User: How can a binder grip a site that mixes greasy helix surfaces, charged side chains and an acidic loop? The target is a Synechococcus sigma-B activity negative regulator: MIAMASASPSHRESFLVPSQLDGVGEVLARFERLRSAQINDTLWVEGQTALMEGFTNAVRHAHRDLSPPPPIAIELSRSSVELRIQIDDHGPGYDMEEAWRQLDREQASSDYDPLEREAHWGLVLLRQLQRQRGWQITYQRRREQGYRLSISHRIDPLPSQAPSGAGSGG

The starting nanobody, numbered sequentially rather than by an antibody scheme, is: EVQLVESGGGLVQPGRSLTLSCAASGFSFSIQLTGWYRQAPGKQRELVAAIYVTFTRYADSVKGRFTISRDNAKNSIYLQMNSLRPEDTALYYCAAADKLIGEKYWGQGTQVTVSS

Folding the sequences together gives this model.
């Protein structure tokens, strides 16, 4: 039995951006081009914020000790069934799953206050999106050097049935 | 230029409810860390509640009584305060953090007084 799946991107943005925080506006503006009625407002804001946190991490942390820091490669795409964000950095990386396990142990403490631990907010957000909101998030070493942050979420195709006036959110 | 404008404060009796509102201009709440702080006379300013996208956090002293929420269409955040106590008397501030430039923005505050 063969499932015939066709997942070609409807929109794709692929670009390099300087490793500087003032580039965040352009990154988010390019993401806006992927906006679609298939993506509800909550899912959209989650994606914008994950993109911002991923880009900021590449600039501030992955490239911290690189001089001059190389450009960051970003691919943003939307198919009929998926919204994807891919951020490639040139840094030494870190074990994101171990960092999440450590964060989980810290959050079990009654003394944990994420607002007093501002450095944790980006990682807390990504963990919550992955655990609670259905986002697939990986941070994996690339073949030669650097790491790829991959952030994706399923989006539902529009219904094709006769009563199509009742929309469904993701 | 960023402006945060609070409203909804007032004098109420213990056990009653209030809803605080904070509207922003020049700044989008939807993708930034935002929240409510309070400062009682003679005390330091303390966190009450924060929201970042779908993640929320509350001070232990208000858990179960206060709820933070956000309306992205109105670019506003709210604090629903139930079962108010005299200890909740304070000047309440709306705050937002721009993570990209490291700036925090504060409203002017709205007074909540809980007294019989």

Expert: It has to cover nonpolar surface while giving buried polar groups partners. All structures and binding outcomes here are computed, not measured.

User: With Y52G and R57M in CDR2, would the binder hold on more firmly?

Expert: No, far less firmly, by prediction. Binder Tyr52 lies against target Trp121 and Leu125 and hydrogen-bonds to Glu53, while binder Arg57 bonds to the target's Tyr112 backbone. The new side chains can make neither bond, but no reliable pose emerges, and neither change can be blamed alone.

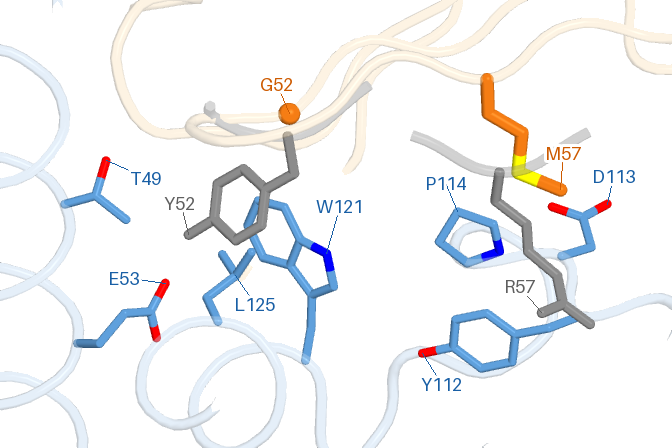
Y52G and R57M near target Glu53, Tyr112 and Trp121, with old side chains gray, new ones orange and target residues blue. The close-ups each come from a single predicted structure, whose polar contacts are dashed; the text counts only contacts that most of the models share.

User: Would L100V in CDR3 make a stronger or weaker candidate?

Expert: Stronger, by prediction, so it becomes the incumbent. Valine keeps target Val24 but releases Met52, and binder Ile31 gains target Met52 and Thr49. The shorter side chain may let CDR1 settle closer.

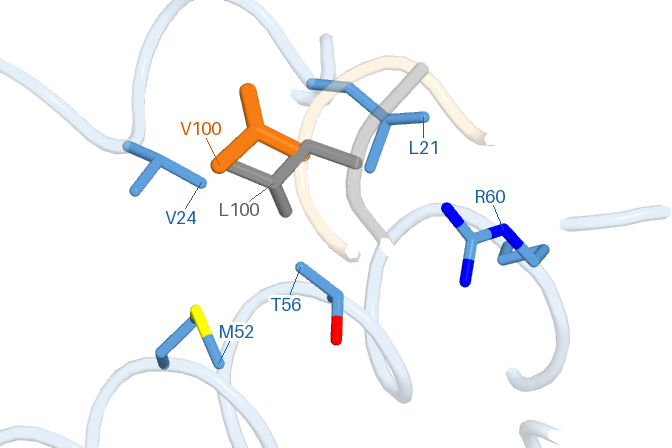
L100V beside target Val24 and Met52.

User: Is G102E a help, a hindrance or neither?

Expert: Neither, as modelled, so glycine stays. Glutamate adds a salt bridge to target Arg60 where glycine has no steady partner, but contacts lost at target Ser110 and Pro114 may offset it.

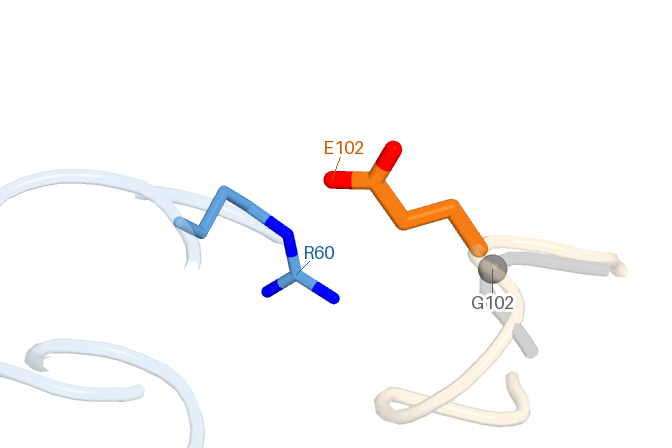
G102E beside target Arg60.

User: Would K104F tighten the hold?

Expert: No, the predicted hold is looser. Both side chains touch target Leu115, but only lysine hydrogen-bonds to its backbone. That loss may matter, along with binder Ile31 slipping off target Thr49 and Met52.

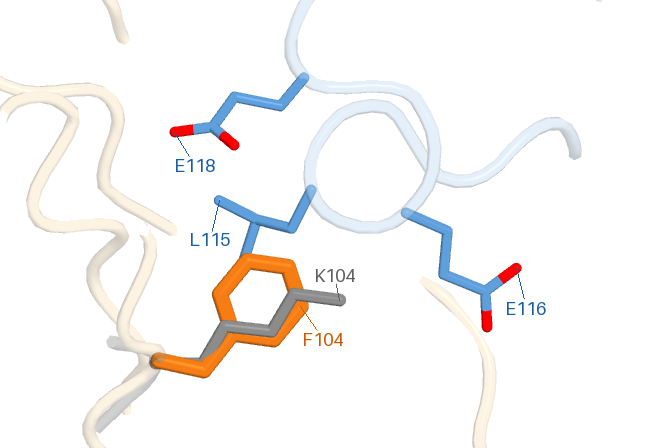
K104F near target Leu115 and Glu116.

User: Is the V100Y design stronger or weaker?

Expert: Much weaker, in the prediction. Tyrosine reaches target Met52 as well as Val24, yet binder Ile31 loses target Thr49, and binder Arg57 leaves target Ser110. Bulk here seems to unsettle other loops.

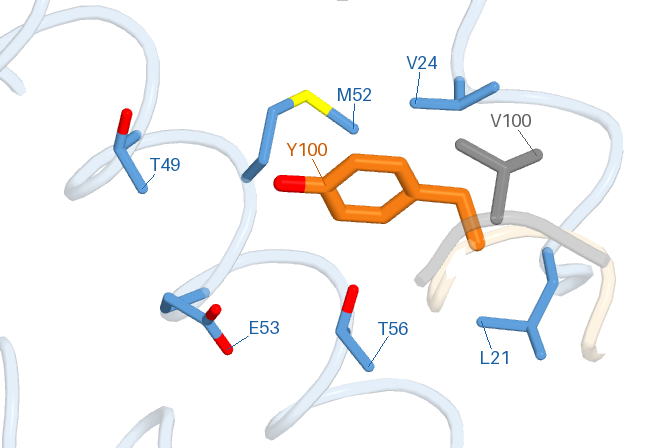
V100Y among target Leu21, Val24 and Met52.

User: What is your verdict on Y52R?

Expert: No real difference is predicted, so tyrosine stays. Arginine turns the hydrogen bond with target Glu53 into a salt bridge and keeps Leu125, though it loses Thr49. A long side chain with a polar tip apparently does a similar job.

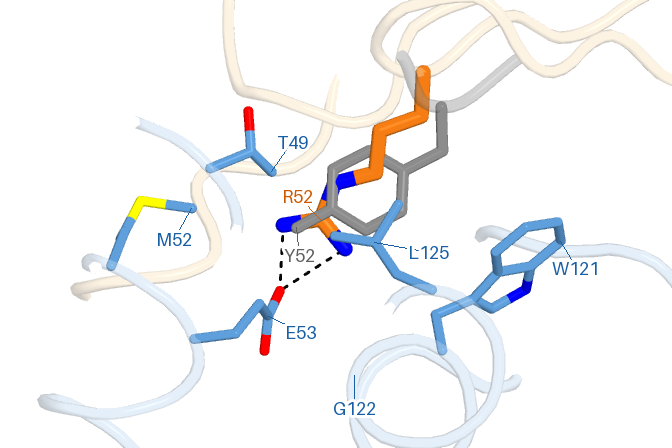
Y52R near target Glu53 and Leu125.

User: Would T54I with R57W grip more firmly?

Expert: No, less firmly, as computed. Isoleucine rests on target Glu46, which threonine only grazes. Tryptophan meets target Tyr112 and Pro114 but gives up arginine's bond to the target's Ser110 backbone. Binder Ile31 also loses packing, and the cost cannot be divided between the changes.

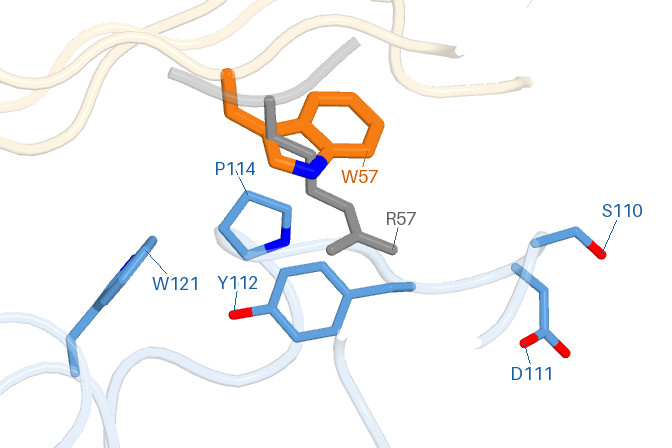
R57W near target Ser110, Tyr112 and Pro114.

User: Does Y52L with K99H give a stronger or weaker candidate?

Expert: Weaker, by prediction. Leucine keeps nonpolar contact with target Leu125 but cannot hydrogen-bond to Glu53. Histidine replaces lysine's salt bridge to that same glutamate with a hydrogen bond. Together they may leave its charge poorly compensated.

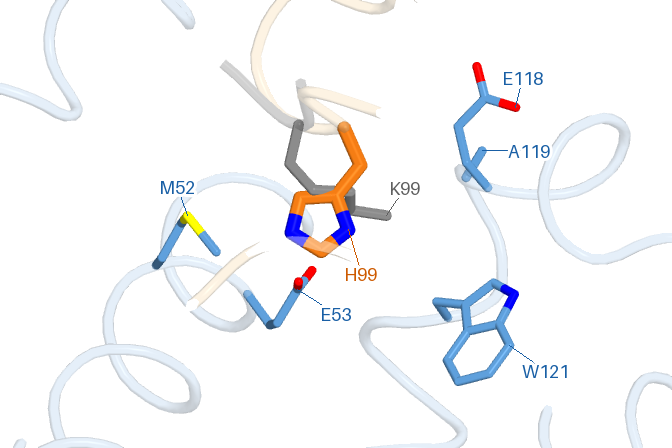
K99H near target Met52, Glu53 and Glu118.

User: Does F55I help or hinder?

Expert: Neither, in the model, and phenylalanine stays. Isoleucine keeps target Gln128 and trades Trp121 for Leu125, plausibly an even exchange of greasy contacts.

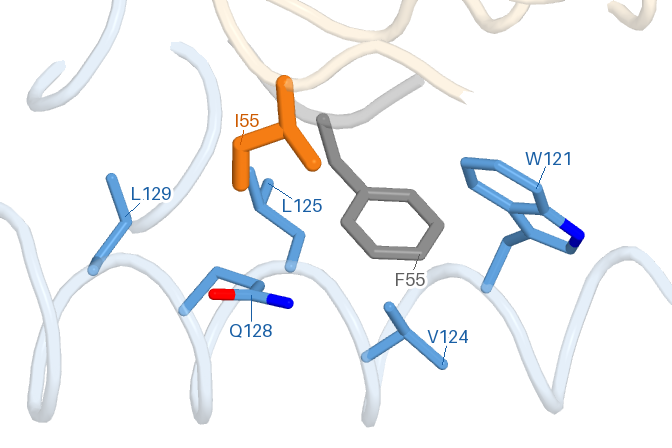
F55I beside target Trp121, Leu125 and Gln128.

User: Would the binder hold more firmly with Y52F?

Expert: No, it is expected to hold less firmly. The ring still touches target Thr49 and Leu125 and adds Trp121, but the bond to Glu53 disappears with the hydroxyl. Since arginine is tolerated here, a polar tip seems to matter more than a ring.

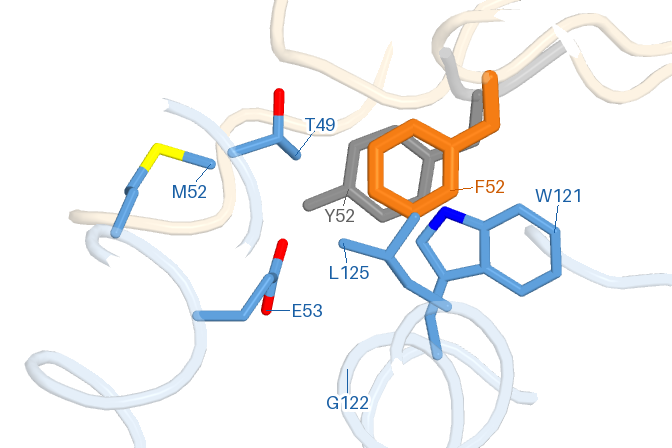
Y52F near target Thr49, Glu53 and Trp121.

User: Is I31Y plus V100W stronger or weaker?

Expert: Weaker, as modelled. Tyrosine hydrogen-bonds to target Gln48 but drops isoleucine's contact with Thr49, while tryptophan adds target Met52. Two large rings around that methionine may crowd the site, though their effects are not separated.

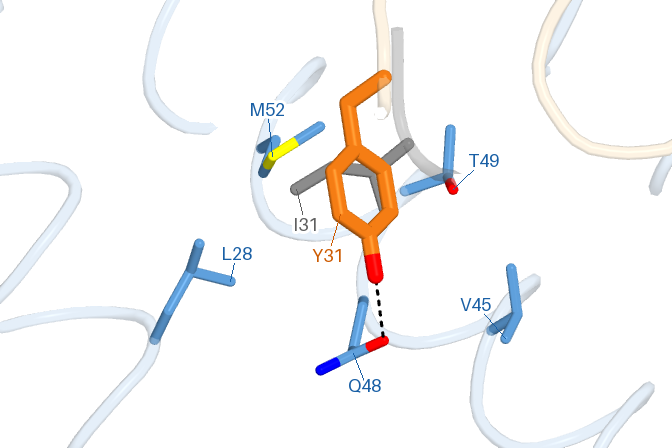
I31Y near target Gln48, Thr49 and Met52.

User: And I31D: help, hindrance or neither?

Expert: A predicted hindrance. Isoleucine covers target Gln48, Thr49 and Met52, whereas aspartate merely brushes Met52. A short, charged group probably prefers water to this patch.

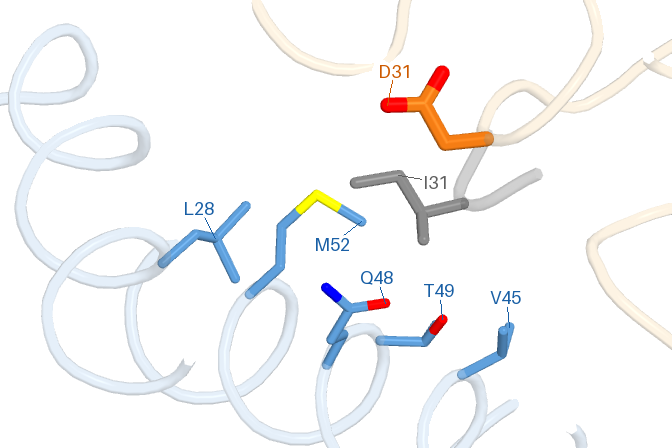
I31D beside target Gln48, Thr49 and Met52.

User: Would K99Y give a firmer hold?

Expert: No, a far looser one is predicted. Tyrosine lies against target Met52, Glu53 and Trp121, but the salt bridge to Glu53 and hydrogen bonds to target Arg60 and Glu118 vanish. Added packing seems a poor substitute for that polar network.

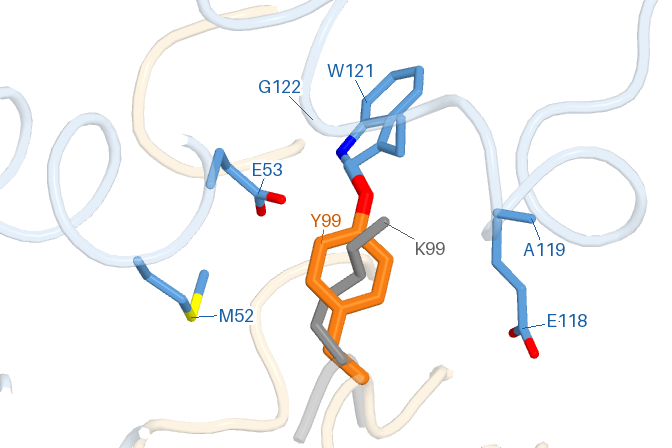
K99Y near target Glu53, Glu118 and Trp121.

User: Would V53S be a stronger or weaker candidate?

Expert: Stronger, as computed, and it joins L100V in the incumbent. Serine gives up valine's contact with target Glu46, keeps Thr49 and Leu125, and adds a hydrogen bond to Thr49. Binder Thr54 now settles against target Thr42 and Val45, suggesting that a small polar residue fits this helix better.

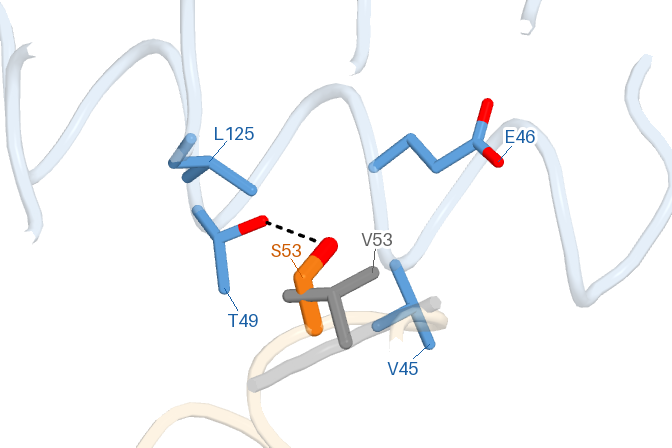
V53S near target Glu46, Thr49 and Leu125.

User: What is the verdict on V100N?

Expert: A hindrance, by prediction. In the incumbent, valine touches target Leu21, Val24 and Met52, and its backbone bonds to target Arg60. Asparagine retains only Val24. It is similar in size but probably too polar for this patch.

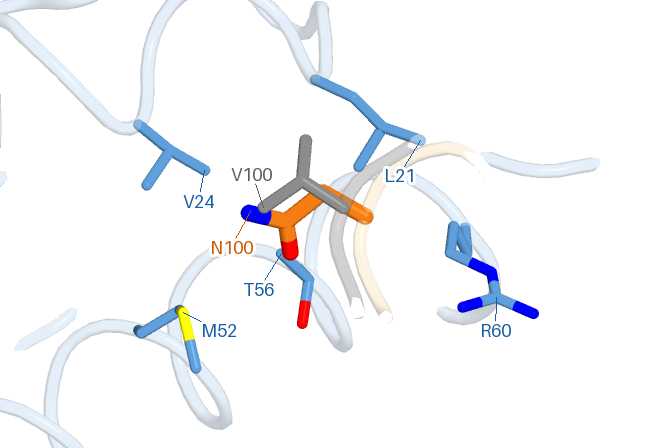
V100N among target Leu21, Val24 and Met52.

User: Would K99F make the binder hold more firmly?

Expert: No, far less firmly, in the model. The backbone bond to target Arg60 survives and the ring reaches Trp121, but the links to target Glu53 by salt bridge and Glu118 by hydrogen bond go. As with tyrosine, losing the positive charge is a likely cause.

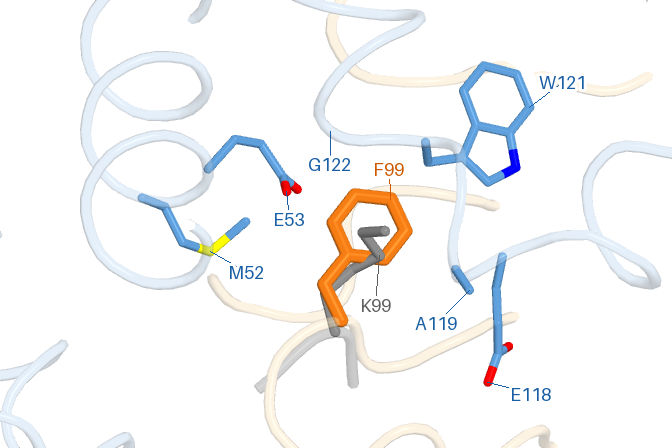
K99F near target Met52, Glu53 and Trp121.

User: Is L33N with K99R stronger or weaker?

Expert: Stronger, by prediction, and both enter the incumbent. Asparagine keeps leucine's contacts with target Pro114 and Leu115, adds Trp121, and hydrogen-bonds to the Pro114 backbone. Arginine preserves the salt bridge to target Glu53 and also reaches Trp121, though it loses the Glu118 bond and sits near the target's like-charged Arg60. Binder Tyr52 switches its hydrogen bond from target Glu53 to Gln128. Neither change can be credited alone.

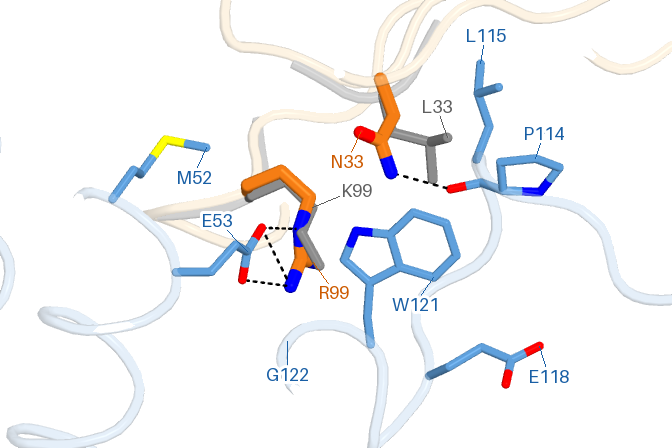
L33N and K99R near target Glu53, Pro114 and Trp121.

User: Which design is best overall?

Expert: The one carrying L33N, V53S, K99R and L100V, which has a confidently modelled interface and is predicted to bind far better than the start: EVQLVESGGGLVQPGRSLTLSCAASGFSFSIQNTGWYRQAPGKQRELVAAIYSTFTRYADSVKGRFTISRDNAKNSIYLQMNSLRPEDTALYYCAAADRVIGEKYWGQGTQVTVSS

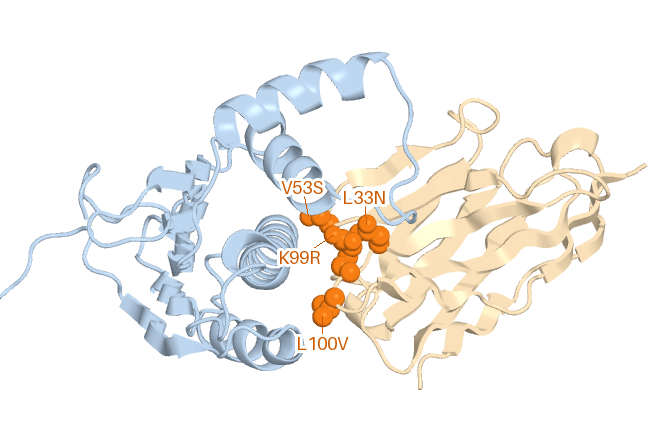
The whole final complex, with the target pale blue, the binder pale orange and the changed side chains as orange spheres.

User: So what does this target want from a binder?

Expert: The predictions favor a long, positive side chain at binder position 99, paired with target Glu53. Nearby they favor modest aliphatic residues: binder Val100 against target Leu21, Val24 and Met52, and binder Ile31 across target Gln48, Thr49 and Met52.

In CDR2, they favor a large side chain with a polar tip at 52, a small hydroxyl at 53 for target Thr49, and either phenylalanine or isoleucine at 55. Binder Asn33, Arg57 and Lys104 hold the target loop from Asp111 to Leu115 through packing and polar bonds.

They disfavor aromatic rings at binder position 99, bulk or polarity at 100, a negative charge at 31, and trading a hydrogen bond for a plain ring at 52 or 104. A new contact is best judged alongside what the other loops lose.